The target is a gamma-butyrobetaine hydroxylase-like N-terminal domain-containing protein from Chloroflexota.

Target sequence: MTAPRPKEITLDRTRRMLVVGWQDGHLSEYGWRGLRASCPCAECAGGDENMGRPPDPREFFKTDSPGPRNTLNEVGLVGNYALTLTWGDGHHAGIFNWAFLRGLCPCPQCFPSQSSV

Starting nanobody binder, numbered sequentially along the chain: EVQLVESGGGLVQPGGSLRLSCAASGVTLPIYKMGWFRQAPGKGREFVATHTSSGGISRTNYADSVKGRFTISRDNAGNSVYLQMNSLRAEDTAVYYCLFRLLYSPDFPLFIAYWGQGTQVTVSS

The two are predicted to dock like this:
Amino acid sequence: MTAPRPKEITLDRTRRMLVVGWQDGHLSEYGWRGLRASCPCAECAGGDENMGRPPDPREFFKTDSPGPRNTLNEVGLVGNYALTLTWGDGHHAGIFNWAFLRGLCPCPQCFPSQSSV
Amino acid sequence: EVQLVESGGGLVQPGGSLRLSCAASGVTLPIYKMGWFRQAPGKGREFVATHTSSGGISRTNYADSVKGRFTISRDNAGNSVYLQMNSLRAEDTAVYYCLFRLLYSPDFPLFIAYWGQGTQVTVSS
């Protein structure tokens, strides 16, 4: 299995979504609140010991909470392997590599057990 | 950092004209495609027009519903896109959004796309 690779990334402010079109033809739509809740940096994970935890798509089924913390202002790229996201509260420490980002995809094909809390 | 701002919307009578503008700031990458989409009340976002530049060659494309009435153009500096809308009809009432598609990496072909915040167009007798 080859590592996932994006071909287009769209910042959609109207829907509050980040949309990733992958090279394999798959389309992932990520709500901004869910992305912020999934930020992999040490601060958001609750300490260095929690970094590297696997992606959990369940964050994308929780109620949106608009505000600066969950407002995605900017998308940057780290080489050819990851995204950085800059939020309305200034947070920008998370590095979302492609495998992690693909693992977050909440669509029924990628996450067939769509359990809610 | 990249921001797109639409302007030029307003209220106009059927048969009238409007010219929409979309200005980009914070763009540091080549702009590959610029376009206009619209969203009428209670409906999904629909394609209106695009302007694509590749290898020094420009192409335009239009939705069937606007062909012959709307014209997309861009300024010489390339940071703004325009939509000239003539012979306006009530059915053209919508929020109009611009879209810019930037080329991040030609070697790893990857694009980054941005939507504007929208400008309201209302066609009413």

All structures and outcomes here are model predictions, not experimental results.

## Step 1: positions 54, 104, 111 and 113

Q: If we make Ser54→Ile/Tyr104→Arg/Phe111→Tyr/Ala113→Asn in the binder, do we lose affinity?

A: Yes, predicted affinity falls sharply, and no reliable complex emerges. In the starting binder's CDR3 loop, Tyr104 rests on target Leu77, while Phe111 and Ala113 form backbone hydrogen bonds along the target strand at Lys7, Ile9 and Leu11. Ser54, in CDR2, makes no lasting contact. A charge beside Leu77 may be costly, but we cannot separate the substitutions. The starting sequence remains the working design.

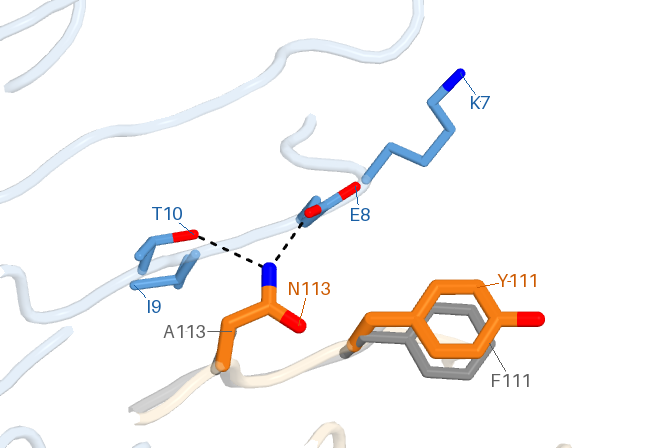
Ala113→Asn and Phe111→Tyr near target Lys7, Glu8, Ile9 and Thr10, with old side chains gray, new ones orange and target residues blue. The close-ups each come from a single predicted structure, whose polar contacts are dashed; the text goes by what most predictions agree on, which may be fewer bonds.

## Step 2: position 53

Q: Does Ser53→Arg raise, lower or preserve binding?

A: It roughly preserves predicted binding. Neither serine nor arginine at this CDR2 position touches the target consistently, so the added charge presumably has no partner. We keep Ser53.

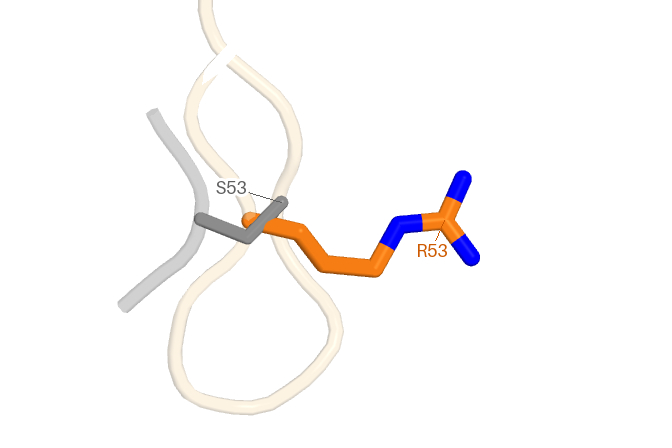
Ser53→Arg, with no target residue near enough to draw.

## Step 3: position 111

Q: What does Phe111→Tyr do to binding?

A: It leaves predicted binding essentially unchanged. Either ring lies against target Glu8, and the backbone hydrogen bonds to target Lys7 and Ile9 persist. The extra hydroxyl makes no new contact, and Phe111 stays.

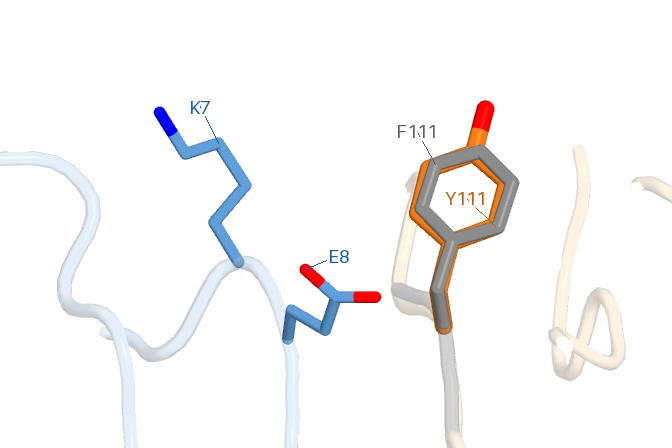
Phe111→Tyr beside target Lys7 and Glu8.

## Step 4: position 104

Q: If we make Tyr104→Trp, do we lose affinity?

A: No, we are predicted to gain it. Tyrosine packs only against target Leu77, whereas tryptophan also reaches Ile9, Val75, Gly76 and Leu83. These target strand residues form a hydrophobic patch, and the larger ring probably buries more of it. Trp104 joins the working design.

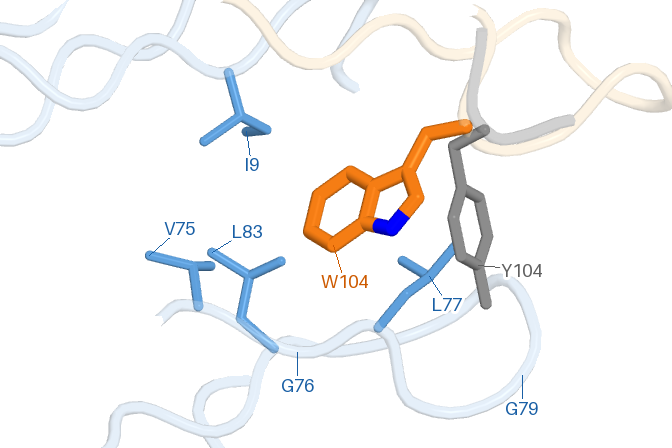
Tyr104→Trp with target Ile9, Val75, Gly76, Leu77, Gly79 and Leu83.

## Step 5: position 104

Q: Does Trp104→Ser raise, lower or preserve binding?

A: It greatly lowers predicted binding, and the model cannot place the binder with confidence. Small, polar serine has little with which to cover the patch around target Leu77. Since nothing else changes, the tryptophan looks like an anchor for the interface, and we retain it.

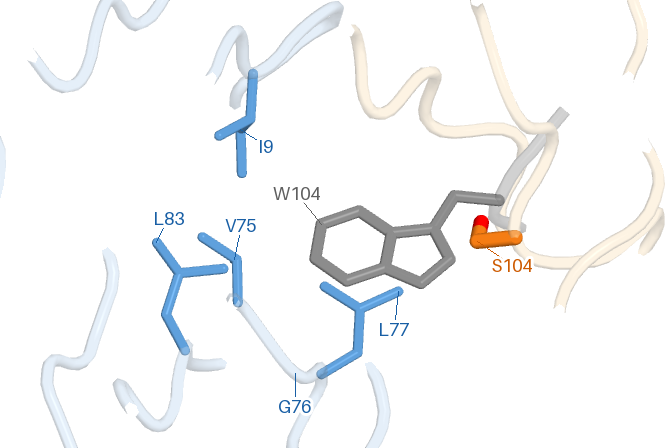
Trp104→Ser with target Ile9, Val75, Gly76, Leu77 and Leu83.

## Step 6: position 111

Q: With Trp104 in place, what does Phe111→Tyr do to binding?

A: Predicted binding stays about the same. Tyrosine again reproduces the packing on target Glu8 and the backbone bonds to Lys7 and Ile9. The two rings appear interchangeable, and the working design keeps phenylalanine.

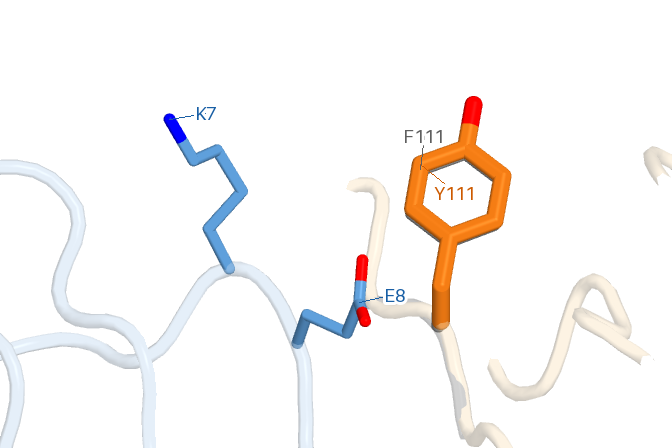
Phe111→Tyr next to target Lys7 and Glu8.

## Step 7: positions 108, 111, 112 and 113

Q: If we make Phe108→Tyr/Phe111→Gly/Ile112→Ser/Ala113→Leu, do we lose affinity?

A: Yes, computed affinity drops steeply, with no dependable binding mode. In the working design, Phe108 lies against target Arg5 and Asn80, Ile112 grazes Ile9, and positions 111 and 113 pair with the target strand. Glycine removes the ring over Glu8 and adds flexibility, which could loosen that pairing, though any of the changes may contribute. None is kept.

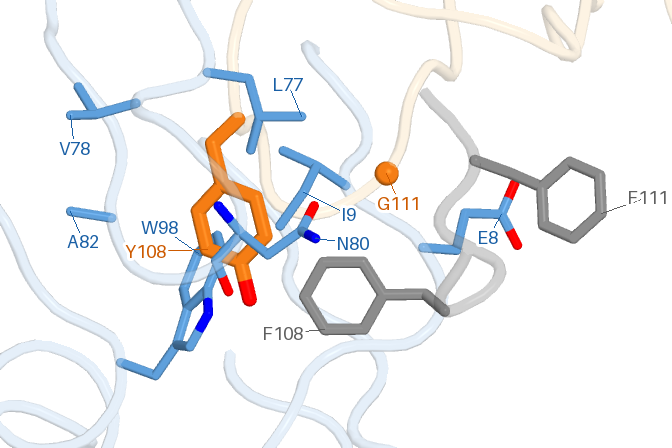
Phe108→Tyr and Phe111→Gly, laid onto the earlier design's pose, with target Glu8, Ile9, Leu77, Val78, Asn80, Ala82 and Trp98.

## Step 8: position 108

Q: Does Phe108→Lys raise, lower or preserve binding?

A: It lowers predicted binding. Phe108 packs against the target's loop residues Arg5 and Asn80, and its backbone hydrogen-bonds to Arg5. Lysine gives up these contacts and only brushes target Arg5 and Gln23. Lost packing and a positive charge near an arginine are both plausible causes. Phe108 stays.

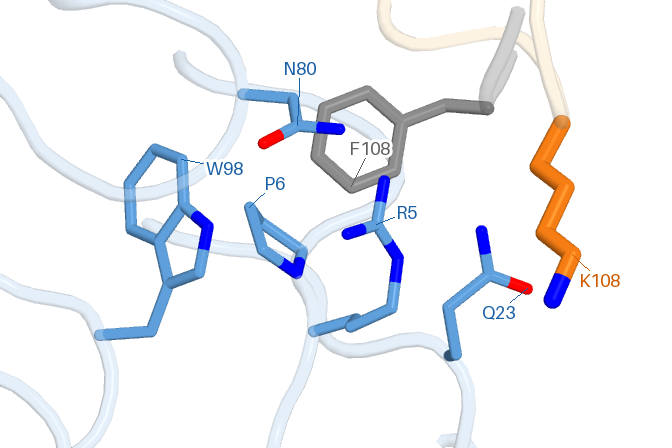
Phe108→Lys with target Arg5, Pro6, Gln23, Asn80 and Trp98.

## Step 9: positions 54, 57, 58 and 104

Q: What does Ser54→Ile/Ile57→Gly/Ser58→Gly/Trp104→Arg do to binding?

A: It severely impairs predicted binding, leaving the binder's placement uncertain. The CDR2 residues have no stable target contacts to lose, whereas Trp104 covers the hydrophobic patch. Arginine on that patch is the likeliest cause, although the glycines might also unsettle CDR2. We discard the set.

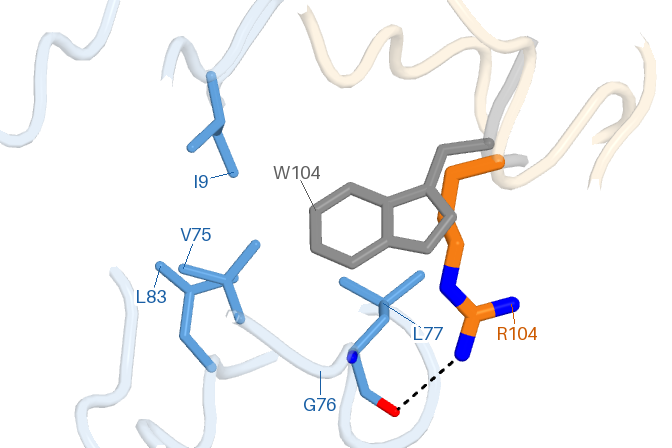
Trp104→Arg with target Ile9, Val75, Gly76, Leu77 and Leu83.

## Step 10: position 105

Q: If we make Ser105→Arg, do we lose affinity?

A: No, modelled affinity rises. Serine in this CDR3 position scarcely reaches target Leu77, while arginine packs against it, probably using the hydrocarbon stretch of its long side chain. The binder's framework residue Trp115 also gains a backbone hydrogen bond with target Leu11, extending the strand pairing. We carry Arg105 forward.

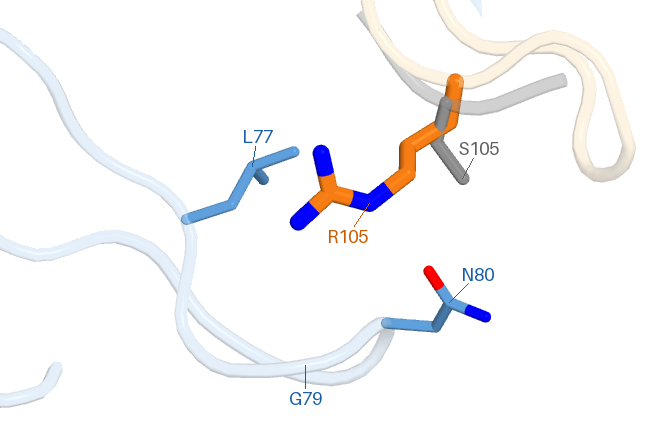
Ser105→Arg with target Leu77, Gly79 and Asn80.

## Step 11: positions 108, 109, 111 and 113

Q: Does Phe108→Trp/Pro109→Trp/Phe111→Gln/Ala113→Glu raise, lower or preserve binding?

A: It lowers predicted binding drastically, and no convincing complex forms. Pro109 skims target Arg5, Pro6, Lys7 and Gln23, so adjacent tryptophans may crowd this region while sacrificing proline's rigidity. Glutamine removes the ring from target Glu8, and glutamate at 113 could repel that same acid. We cannot tell which matters most, and the working design stands.

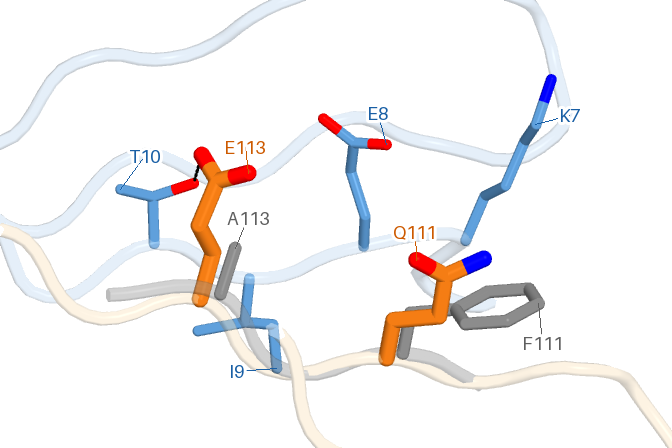
Ala113→Glu and Phe111→Gln with target Lys7, Glu8, Ile9 and Thr10.

## Step 12: positions 32, 108, 111 and 113

Q: What does Tyr32→Ile/Phe108→Leu/Phe111→Tyr/Ala113→Ser do to binding?

A: It enhances predicted binding. Ser113 keeps alanine's backbone bonds and its packing on target Thr10, and adds a hydrogen bond to target Glu8. Tyr111 matches phenylalanine's contacts, and position 32, in CDR1, has no regular target contact either way.

There are losses too. Leu108 holds on to target Asn80 but releases Arg5, and binder Arg101 stops packing against Glu8, though their salt bridge survives. The serine's hydrogen bond is a plausible source of the gain, but no variant tests it alone. All four substitutions enter the working design.

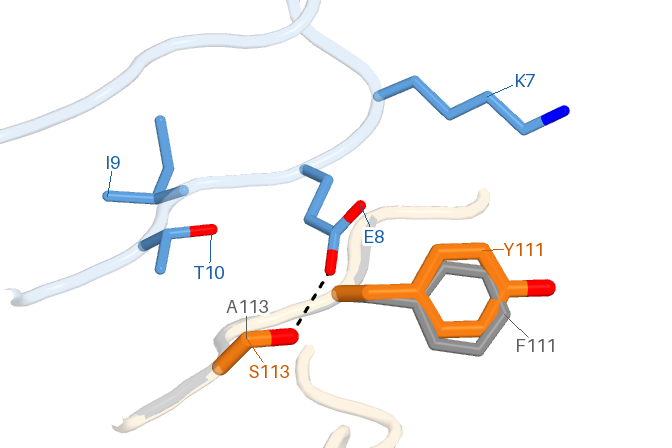
Ala113→Ser and Phe111→Tyr with target Lys7, Glu8, Ile9 and Thr10.

## Step 13: positions 101, 111, 113 and 114

Q: If we make Arg101→Leu/Tyr111→Asn/Ser113→His/Tyr114→Phe, do we lose affinity?

A: Yes, the predicted loss is large, and the model finds no trustworthy arrangement. Target Glu8 is held by Arg101's salt bridge, Tyr111's ring and Ser113's hydrogen bond, and this set replaces every one of those side chains. That probably matters more than removing the hydroxyl of Tyr114, which rests on target Leu11. We keep none of them.

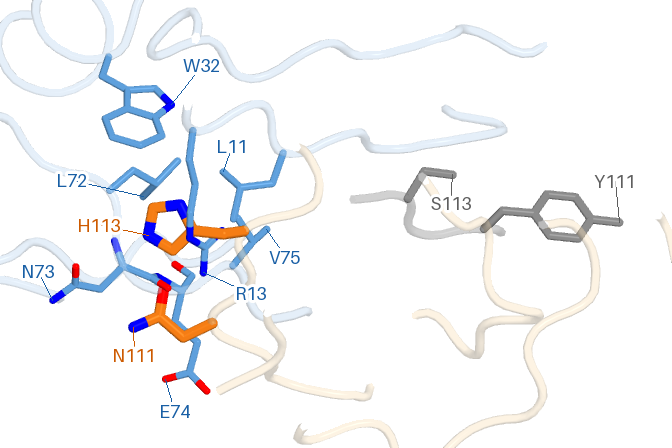
Ser113→His and Tyr111→Asn, laid onto the earlier design's pose, with target Leu11, Arg13, Trp32, Leu72, Asn73, Glu74 and Val75.

## Step 14: positions 104, 105, 111 and 113

Q: Does Trp104→Arg/Arg105→Ser/Tyr111→Phe/Ser113→Asn raise, lower or preserve binding?

A: It strongly lowers predicted binding, with no well-defined complex. In the working design, Arg105 packs on target Leu77 and also hydrogen-bonds to Asn80 and the backbone of Gly79, a reach serine lacks. The tryptophan anchor goes too, and asparagine may fit poorly in Ser113's place. The exchange at 111 is the least suspect, given steps 3 and 6. The working design is unchanged.

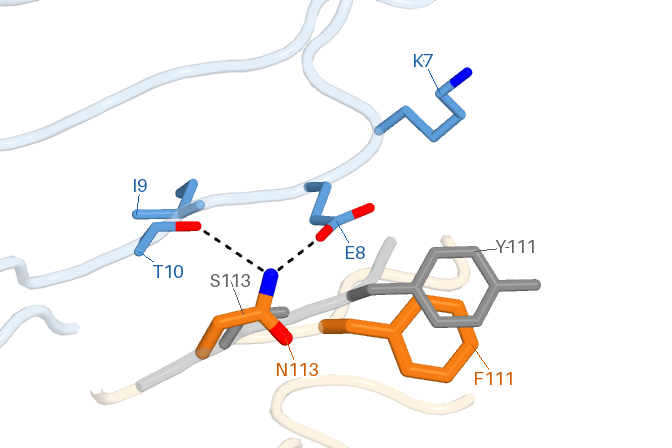
Ser113→Asn and Tyr111→Phe with target Lys7, Glu8, Ile9 and Thr10.

## Step 15: position 104

Q: What does Trp104→Lys do to binding?

A: It greatly impairs predicted binding. Where tryptophan spreads across the hydrophobic patch, lysine makes only glancing contact with target Val75 and Leu77. Binder Leu110 picks up packing on target Ile9, and binder Tyr114 a hydrogen bond to target Glu74, but these do not compensate. Length alone seems a poor replacement for a broad nonpolar ring, so Trp104 remains.

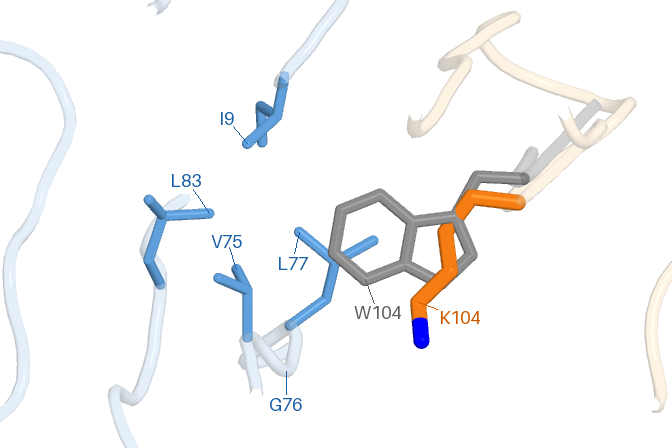
Trp104→Lys with target Ile9, Val75, Gly76, Leu77 and Leu83.

## Step 16: positions 104, 105, 110 and 111

Q: If we make Trp104→Tyr/Arg105→Leu/Leu110→Arg/Tyr111→Gln, do we lose affinity?

A: Yes, predicted affinity falls heavily, and the binder has no settled position. Leu110 sits against target Pro6, Lys7 and Leu77, a setting likely to disfavor another positive charge. Meanwhile the ring at 104 shrinks, leucine cannot supply Arg105's side-chain hydrogen bonds, and target Glu8 loses its aromatic neighbor. These costs may add up, and we drop the set.

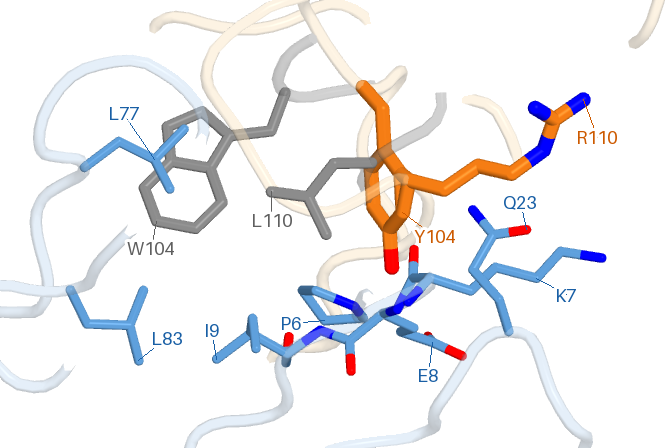
Leu110→Arg and Trp104→Tyr, laid onto the earlier design's pose, with target Pro6, Lys7, Glu8, Ile9, Gln23, Leu77 and Leu83.

## The resulting design

The best design overall comes from step 12 and carries Tyr32→Ile/Tyr104→Trp/Ser105→Arg/Phe108→Leu/Phe111→Tyr/Ala113→Ser. It is predicted to bind far better than the starting nanobody, with a confidently modelled interface.

Final sequence: EVQLVESGGGLVQPGGSLRLSCAASGVTLPIIKMGWFRQAPGKGREFVATHTSSGGISRTNYADSVKGRFTISRDNAGNSVYLQMNSLRAEDTAVYYCLFRLLWRPDLPLYISYWGQGTQVTVSS

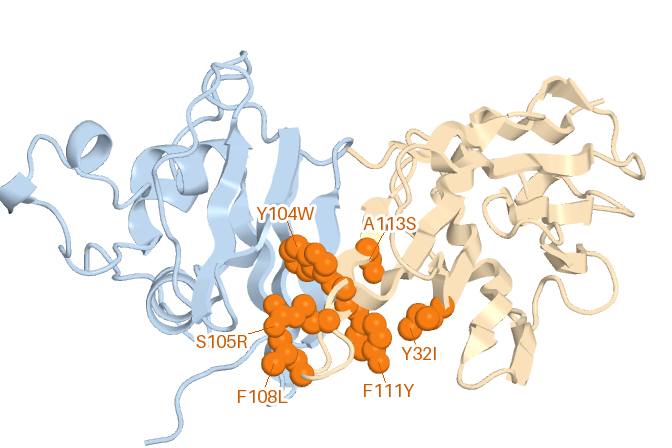
The whole final complex, with the target pale blue, the binder pale orange and side chains that differ from the start as orange spheres.

## What this target wants

The predictions favor a binder whose CDR3 pairs with one target strand and covers the hydrophobic patch beside it. Binder positions 111, 113 and 115 supply backbone hydrogen bonds to target Lys7, Ile9 and Leu11. Position 104 does best with tryptophan, supported by Leu110 and by Arg105, which combines packing on target Leu77 with hydrogen bonds to the neighboring loop.

Around target Glu8, the favored arrangement is arginine at 101, phenylalanine or tyrosine at 111, and a small residue at 113, where serine can add a hydrogen bond. Position 108 accommodates phenylalanine or leucine against target Asn80. The framework also contributes, with binder Glu1 and Arg45 forming salt bridges to target Arg13 and Asp12.

The predictions argue against small or positively charged residues at 104 and against lysine at 108. Removing the ring at 111, enlarging 113 beyond serine or charging 110 also looks risky, although those changes appear only in combinations.